# Tuning a nanobody against a DUF4160 protein

The starting design is a 126-residue nanobody modelled on the surface of a DUF4160 domain-containing protein from Paraburkholderia.

Target sequence: MPIIARIDGLIIVIYPHDHTPPHVHVLGPDGEIIYELNCPAGPVSIREVRGYSEREARKLAKRVNELVPFLCSAWKGIHA

Starting nanobody: QVQLVESGGGLVQAGGSLRLSCAASGRTSGIFQMGWYRQAPGKQRELVAAIDNGGFTSYGDFVKGRFTISRGNAKNTVYLQMNSLSVEDTAVYYCAAYEARRDPDTDALTFIDLYWGQGTQVTVSS

Predicted complex (target, then binder):
């Protein structure tokens, strides 16, 4: 399981067998949030929230948005 | 520790051009990707352009071919050529650099840190 980044005690993961559109899984102690990256420039969209509130997911999305160019490059490298 | 210094901002009339520069210094060997963001008053910061170590470039939709990101030779310097500027391009432009490490066994990239410059003001008058 390739951990792509760590932010605020959460991990961002891209699974090799996941399909388009490009997306990331953010895993934390309370659950999981799935963001569609909207490559190449974002901003991300919330695909699914489990164990977190919608407000928490929108706040975290602002942090993930700063990483979109990197995450899009990582997605491309894994699924090329 | 990576430091980013932007230059090239200023006042320009609509239709004009500017070239922004960003020089990275310090421990730059781990920088995988560099780019430009911008933030106008009352708006969220948005990606303008990015370029990675392989030379792959990406642009925000609003750029519409008017801007070009490029990299200096062996130096950790990136440029943003901005043509056909309009009032909507008025913003503070920030340089960003992404530090990452590639796992030699899995080929996976792991993000380490994100560095920001202090920003350079671009003002486009009508």
């Amino acid at each position: 399981m390739p951990i792509i980044a760590r932010i605020d005690g959460l991990i961002i993961v891209i699974y090799p067998h996941d399909h388009t559109p490009p997306h990331v899984h953010v895993l934390g102690p309370d659950g999981e949030i799935i963001y569609e990256l909207n490559c190449p420039a974002g901003p991300v969209s919330i695909r699914e929230v489990r164990g977190y509130s919608e407000r928490e997911a929108r706040k975290l999305a602002k942090r993930v948005n700063e990483l979109v160019p990197f995450l899009c490059s990582a997605w491309k490298g894994i699924h090329a | 520790q990576v430091q980013l210094v932007e230059s090239g901002g200023g006042l320009v009339q609509a239709g004009g051009s500017l070239r922004l520069s960003c020089a990275a210094s310090g421990r730059t060997s781990g920088i995988f990707q560099m780019g430009w963001y911008r933030q106008a008053p009352g708006k969220q910061r948005e990606l303008v352009a990015a370029i990675d170590n392989g030379g792959f470039t990406s642009y925000g939709d609003f750029v519409k071919g008017r801007f070009t990101i490029s990299r200096g030779n062996a130096k950790n310097t990136v440029y943003l050529q901005m043509n056909s500027l309009s009032v909507e391009d008025t913003a503070v432009y920030y340089c960003a650099a992404y530090e990452a490490r590639r796992d030699p066994d899995t080929d996976a990239l792991t993000f380490i840190d994100l560095y920001w410059g202090q920003g350079t003001q671009v003002t486009v008058s009508s």

Residues are numbered sequentially along each chain, not by an antibody scheme. All structures and outcomes here come from comparing computer predictions, and none is measured.

The nanobody sits over a target helix carrying Glu66, Leu67, Pro69, Phe70 and Ser73. All three binding loops (CDR1, CDR2 and CDR3) touch it, as do the binder's framework residues Tyr37, Leu47 and Trp116. CDR2 also meets a target loop at Pro40, while CDR3 reaches a target strand at Ile4 and Ala5.

Each mutant is compared with the parent sequence, meaning the best design so far. Swaps are always in the binder, and they carry forward only when the mutant improves on its parent.

## Around the target helix

The first mutant changes Phe56 to Glu, Leu109 to Tyr and Leu114 to Arg. Leu109 rests on target Phe70, while Phe56 only grazes target Lys76, and Leu114 target Glu66 and Leu67. Once these swaps are introduced, the predicted interaction weakens sharply. No reliable pose emerges, so the new charges and the bulkier ring cannot be judged separately.

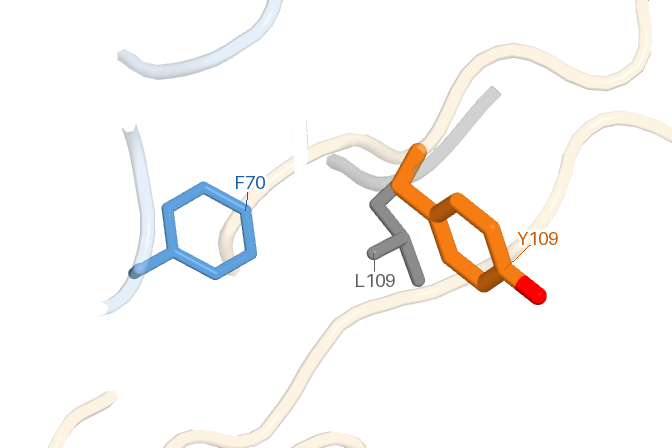
Leu109 to Tyr beside target Phe70, with the old side chain gray, the new one orange and the target blue. Only one of the repeated predictions is pictured each time, with dashes for its possible hydrogen bonds; some don't hold up in repeat predictions, and the text doesn't count them.

Next come Gln33 to Val and Ala50 to Phe. Both original residues lie against target Pro69, and Gln33 hydrogen-bonds to target Ser73 and the backbone of Pro69 and Phe70. The pair appears inconsequential for predicted binding. Val33 contacts target Phe70, Phe50 stays on Pro69, and binder Asp52 takes up a bond to Ser73. These contacts may offset the loss of Gln33's bonds and of the framework contacts with target Glu66.

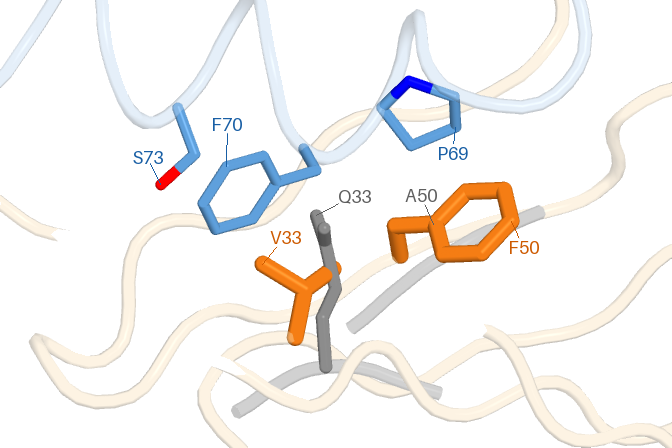
Gln33 to Val and Ala50 to Phe, with target Pro69, Phe70 and Ser73.

Gln33 to Ile replaces the same hydrogen-bonding residue, this time alongside Thr110 to Trp. Thr110 skims target Ile3, Ile4 and Phe70. Computed against the parent sequence, the outcome is strongly negative for binding. Ile33 lies on target Pro69 and Phe70, Trp110 only brushes the strand, and binder Ala100 and Leu109 leave Phe70. Despite some new contacts elsewhere, the changes may unseat part of CDR3.

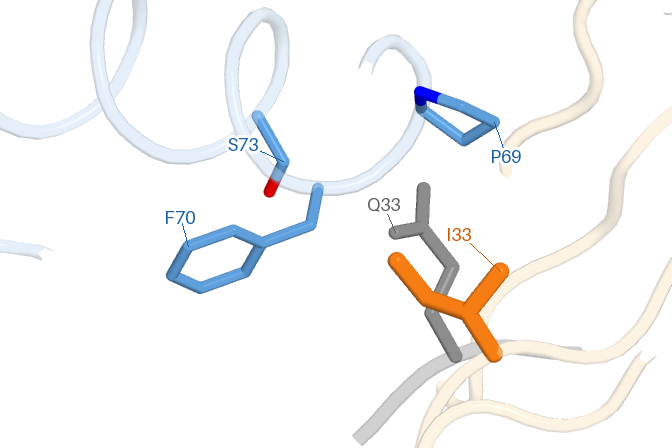
Gln33 to Ile, with target Pro69, Phe70 and Ser73.

Another mutant combines Phe111 to Pro with Leu114 to Arg. Leu114 is peripheral, but Phe111 forms a backbone hydrogen bond with target Ile4 and nestles against Ala5, Leu67 and Phe70. With these swaps, the binder is predicted to hold the target far less firmly. Its placement becomes uncertain. Proline lacks a backbone NH and restricts the chain, so it may disrupt strand pairing, though Arg114 could contribute.

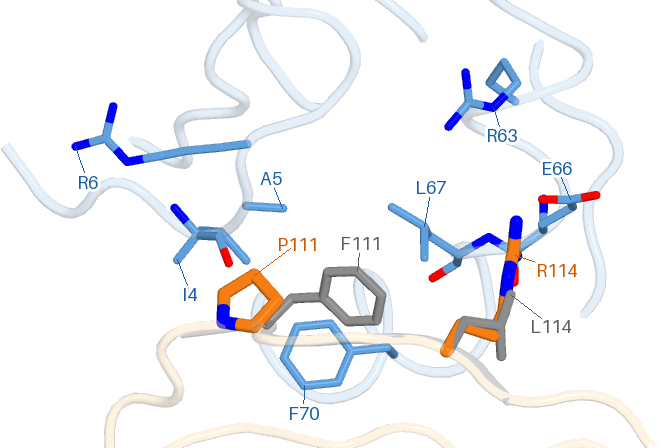
Phe111 to Pro and Leu114 to Arg, laid onto the parent's pose, near target Ile4, Ala5, Glu66, Leu67 and Phe70.

Phe32 to Arg, Phe56 to Ile and Tyr59 to Phe come together. Phe32 leans on target Phe70 and Ser73, whereas Phe56 lightly touches target Lys76, and Tyr59 target Pro40 and Ala41. At a glance, the set seems to hurt predicted binding badly. The mutant finds no dependable pose. A charge beside the target's Phe70 ring is a plausible but unisolated cause.

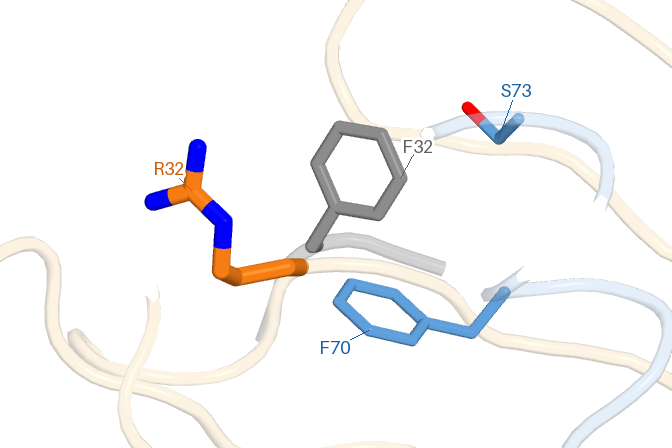
Phe32 to Arg, with target Phe70 and Ser73.

Gln33 to Thr shortens the side chain that bonds to the helix, and Thr110 to Val removes a hydroxyl near target Ile3, Ile4 and Phe70. Their effect on predicted binding is favorable, and this mutant becomes the parent sequence. Both new residues touch the target only lightly. Binder Asp52 bonds to target Ser73, and binder Phe56 and Ala108 reach target Pro40 and Ile78 respectively, while Phe32 loosens from the helix. The gain may reflect this resettling, or valine's fit to nonpolar surroundings.

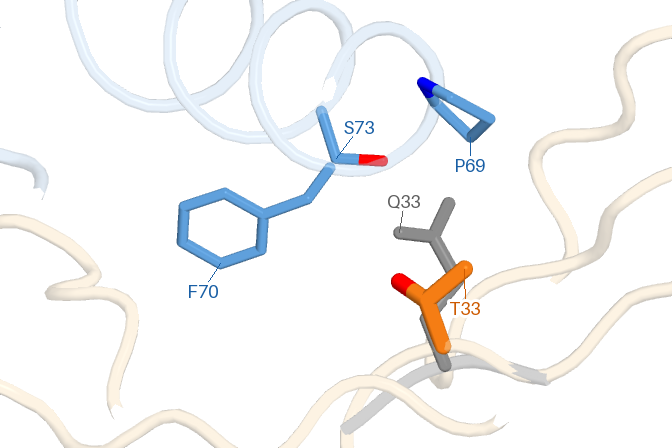
Gln33 to Thr, with target Pro69, Phe70 and Ser73.

## CDR2 and its neighboring loops

The next swaps are Phe32 to Tyr and Ala50 to Val. Phe32 now just brushes target Ser73, and Ala50 sits on target Pro69. Once both are introduced, the modelled interaction weakens greatly. Tyr32 has no stable contact, Val50 remains on Pro69, and binder Phe56 leaves target Pro40. These modest changes do not explain so large a drop.

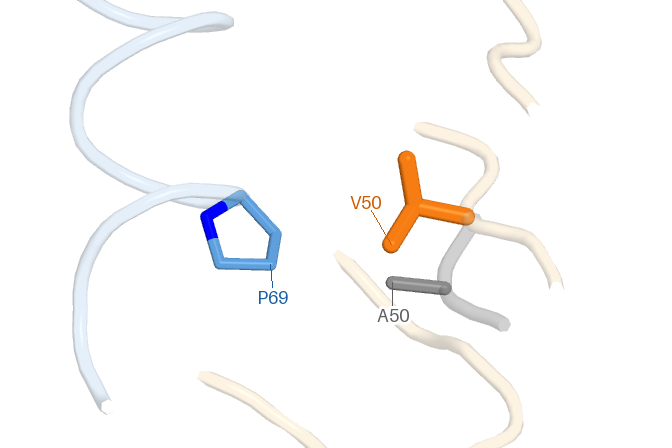
Ala50 to Val, with target Pro69.

Ala50 to Arg, Tyr98 to Ala and Phe111 to Gly follow. Ala50 touches target Pro69, and Phe111 bridges strand and helix. Tyr98 bonds to the backbone of target Glu66 and lies along Glu66, Leu67, Pro69 and Phe70. The combination appears highly detrimental to predicted binding. No convincing pose remains, probably because two aromatic rings vanish while a long, charged side chain enters a nonpolar spot.

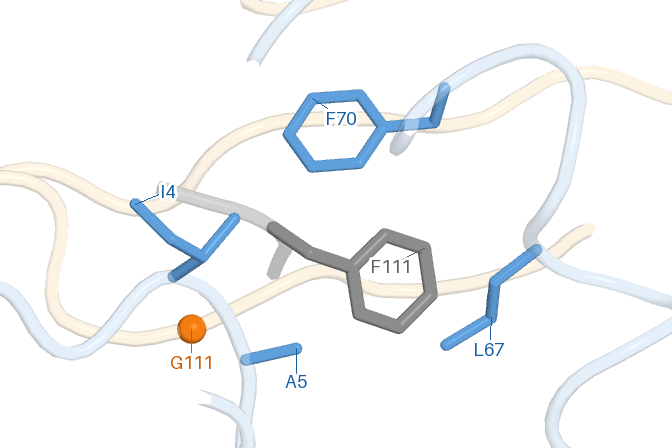
Phe111 to Gly, laid onto the parent's pose, with target Ile4, Ala5, Leu67 and Phe70.

Phe56 to Gln, on its own, replaces a ring resting on target Pro40. Computed against the parent sequence, the outcome is negative for binding. Gln56 hydrogen-bonds to target Lys76, but the Pro40 contact disappears, as does the bond from binder Asp52 to target Ser73. A surface hydrogen bond competes with water and may not repay those losses.

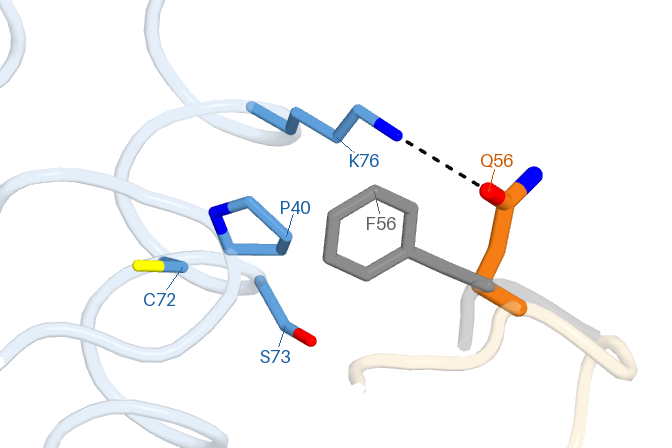
Phe56 to Gln, with target Pro40, Cys72, Ser73 and Lys76.

## CDR3 between helix and strand

One mutant carries Tyr98 to Phe, Leu109 to Ile and Leu114 to Lys. Tyr98 bonds to the backbone of target Glu66, Leu114 grazes that same residue, and Leu109 covers target Phe70 and Ala74. With these swaps, the binder is expected to hold the target much less firmly. Phe98 keeps most ring contacts without the bond, Ile109 leaves the helix, and binder Ala108 loses target Ile78. Lys114 gains a salt bridge and a backbone hydrogen bond with target Glu66, apparently too little compensation.

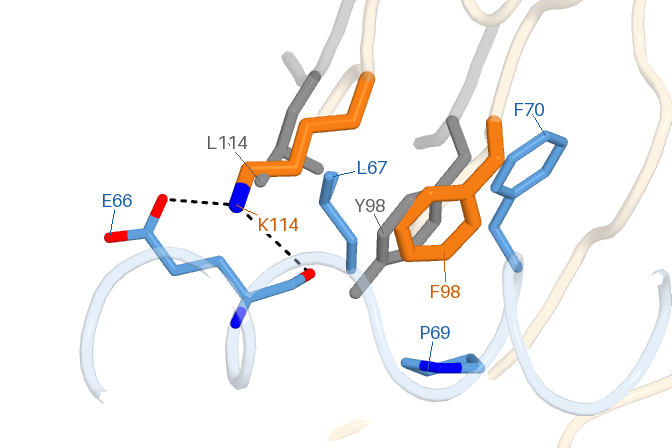
Tyr98 to Phe and Leu114 to Lys, with target Glu66, Leu67, Pro69 and Phe70.

Phe111 to Leu alters only the residue that pairs with target Ile4 and sits among Ala5, Leu67 and Phe70. Its effect on computed binding is favorable, so Leu111 joins the parent sequence. Leucine preserves all those contacts, while binder Tyr37 adds a bond to the backbone of target Asn65 and settles against Glu66. A smaller hydrophobic side chain may let the framework sit closer.

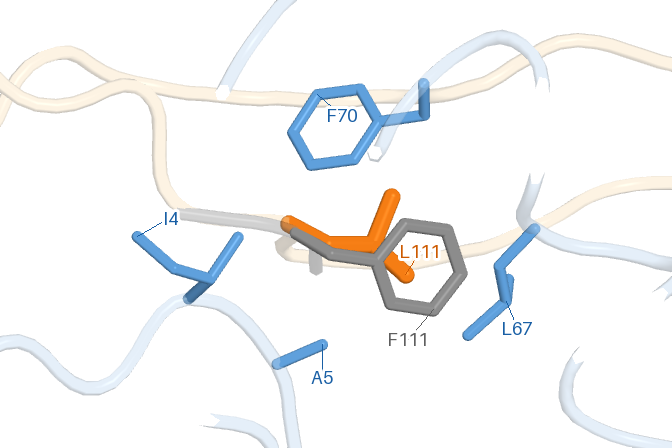
Phe111 to Leu, with target Ile4, Ala5, Leu67 and Phe70.

Thr33 to Gln arrives with Asp107 to Gly and Ile112 to Val. Thr33 skims target Pro69 and Phe70, and the other two have no lasting contact. Once these swaps are introduced, the predicted interaction strengthens, and all three carry forward. Gln33 again bonds to the helix backbone and binder Phe32 returns to target Phe70 and Ser73, although binder Asp52 loses its bond. The restored CDR1 contacts offer an explanation, but Gly107 and Val112, still off the target, could help through loop shape.

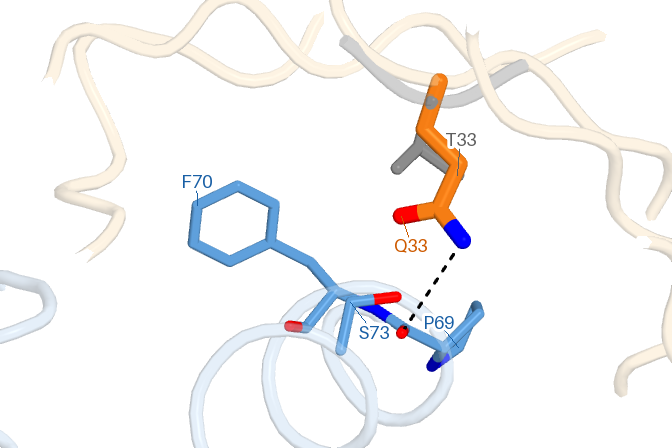
Thr33 to Gln, with target Pro69, Phe70 and Ser73.

Ala108 to Val and Leu111 to Gly change, respectively, the contact with target Ile78 and the bridge between strand and helix. The pair appears severely detrimental to modelled binding. The pose shifts: Val108 lands on target Ile3, Ala5 and Arg6, and Gly111 merely grazes target Leu67, with no bond to Ile4. Losing leucine's side chain probably helps release CDR3 from its seat.

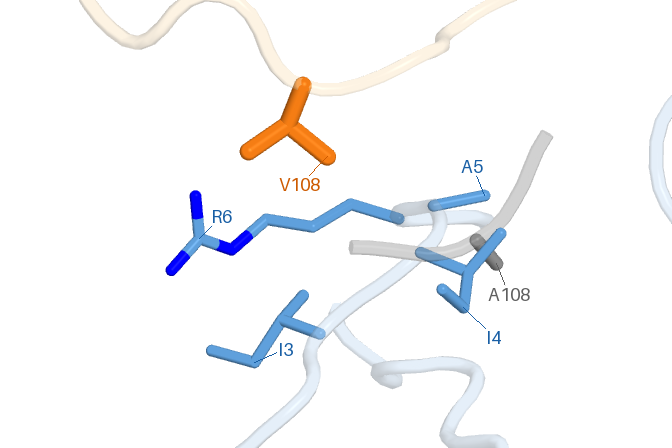
Ala108 to Val, with the parent binder laid onto the new pose, beside target Ile3, Ile4, Ala5 and Arg6.

## The rim and center of the interface

Phe32 to Tyr is now paired with Ser58 to Ala. Phe32 contacts target Phe70 and Ser73, and Ser58 meets target Pro40. Computed against the parent sequence, the outcome is essentially flat for binding. Tyr32 retains only a light touch on Ser73, while Ala58 stays on Pro40, joined by binder Phe56. Gains at the target loop may balance losses at the helix.

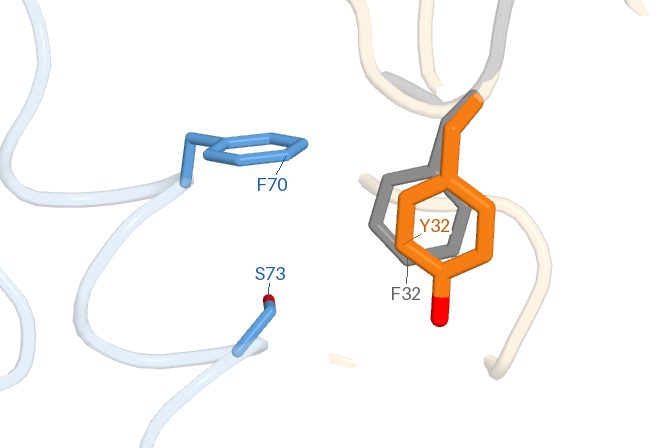
Phe32 to Tyr, with target Phe70 and Ser73.

Consider Tyr98 to Phe with Ala108 to Val and Val110 to Leu. Tyr98 bonds to target Glu66, Ala108 touches target Ile78, and Val110 skirts target Ile3, Ile4 and Phe70. With these swaps, the binder is predicted to hold the target less firmly. Val108 keeps its partner and Leu110 presses on Ile3 and Ile4, but Phe98 cannot make tyrosine's bond, and binder Tyr37 loses its bond to target Asn65. The missing hydroxyl is a likely contributor.

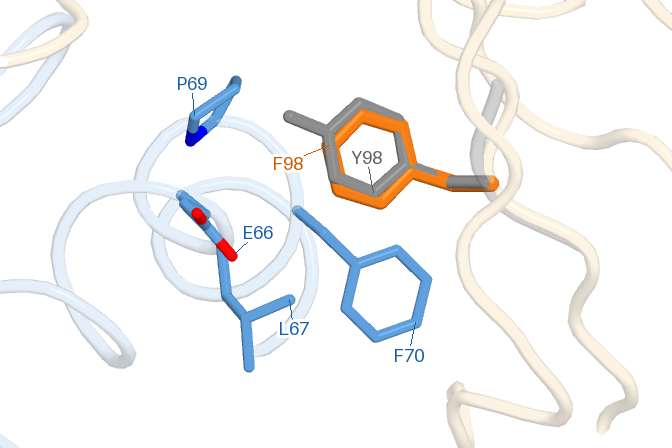
Tyr98 to Phe, with target Glu66, Leu67, Pro69 and Phe70.

Tyr98 to Pro and Leu111 to Ile replace residues that both lie against target Leu67 and Phe70. On a quick reading, they seem to hurt predicted binding greatly. Pro98 keeps only Phe70. Ile111 pairs with the backbone of target Ile4 and Arg6 and touches Ala5, but leaves the helix, as does binder Phe32. Extra strand pairing apparently cannot replace the helix contacts.

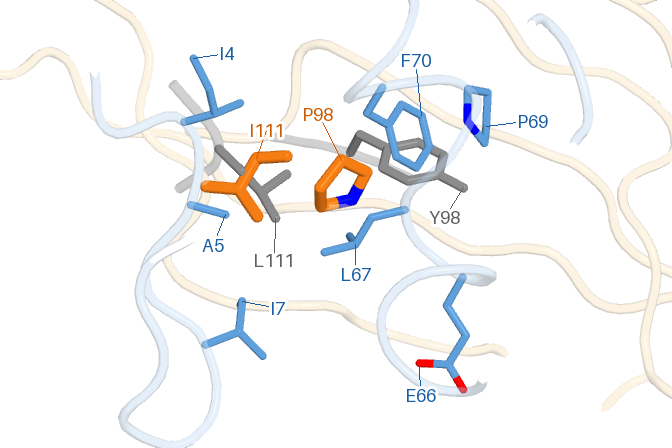
Leu111 to Ile and Tyr98 to Pro, near target Ile4, Ala5, Glu66, Leu67, Pro69 and Phe70.

Phe56 to Val trims a ring that, in this parent, only brushes target Lys76. The effect on predicted binding is neutral, and the parent sequence stays. Val56 makes no persistent contact, and the other contacts hold. Unlike in the earlier glutamine mutant, there is no Pro40 contact to lose here, which may explain the tolerance.

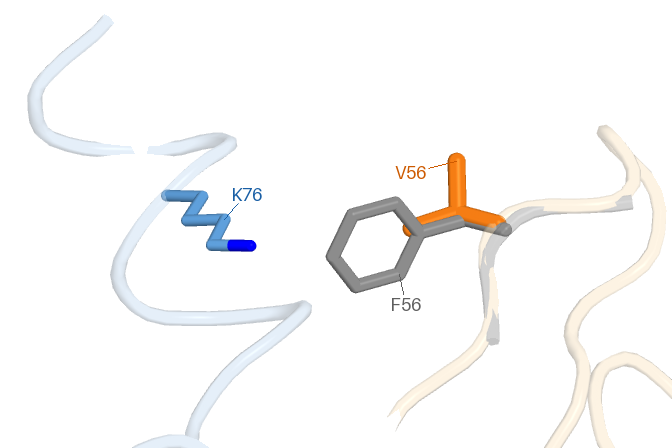
Phe56 to Val, with target Lys76.

Tyr98 to Asn comes with Val110 to Trp and Leu111 to Trp. Tyr98 lies along the target helix, Val110 borders the strand, and Leu111 touches both. Once these swaps are introduced, the computed interaction weakens drastically. No trustworthy pose is found. Loss of the tyrosine ring and crowding by adjacent tryptophans are both plausible causes.

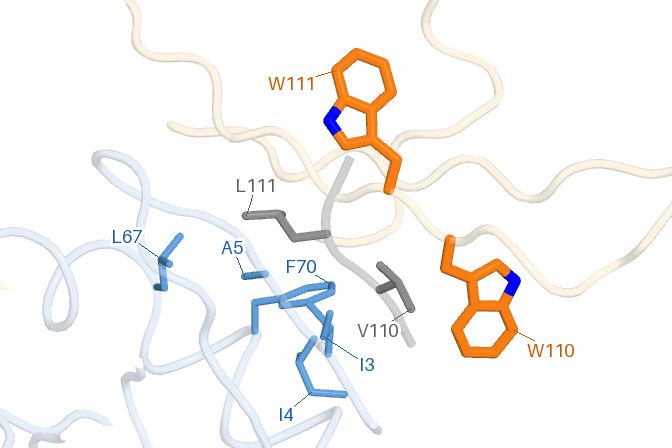
Leu111 to Trp and Val110 to Trp, laid onto the parent's pose, with target Ile3, Ile4, Ala5, Leu67 and Phe70.

## The whole interface

The best design overall is the parent sequence produced by Thr33 to Gln, Asp107 to Gly and Ile112 to Val.

Its sequence: QVQLVESGGGLVQAGGSLRLSCAASGRTSGIFQMGWYRQAPGKQRELVAAIDNGGFTSYGDFVKGRFTISRGNAKNTVYLQMNSLSVEDTAVYYCAAYEARRDPDTGALVLVDLYWGQGTQVTVSS

It differs from the start by Asp107 to Gly, Thr110 to Val, Phe111 to Leu and Ile112 to Val, with position 33 back at glutamine. Its predicted binding is far better than the start's, and its interface is modelled with confidence.

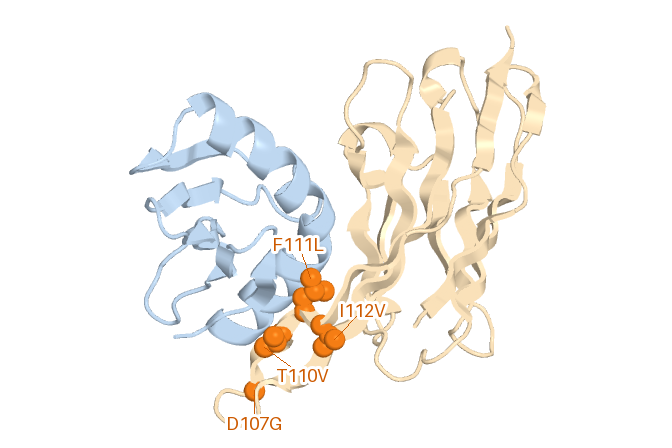
The final complex, with the target pale blue, the binder pale orange and side chains that differ from the start as orange spheres.

The predictions favor a binder that covers target Leu67, Pro69 and Phe70 with nonpolar surfaces and hydrogen-bonds to the nearby backbone. At binder position 111, they prefer a medium hydrophobic residue that reaches the helix while its backbone pairs with target Ile4. Leucine there is the only improvement isolated by a single swap. At 98 they favor tyrosine, which supplies both a ring and a hydroxyl, although every replacement comes with other swaps.

Binder Phe32, Gln33 and Leu109 complete the cover of the helix, supported by framework Tyr37, Leu47 and Trp116, while Ala108 reaches target Ile78. Position 33 also accepts threonine or valine in some combinations, and 56 can shrink to valine when its ring is scarcely engaged.

The predictions disfavor combinations that put glycine, proline, isoleucine or tryptophan at 111, tryptophan at 110, or positive charge at 32, 50 or 114. They also argue against trading away established packing to gain a hydrogen bond or salt bridge at the rim.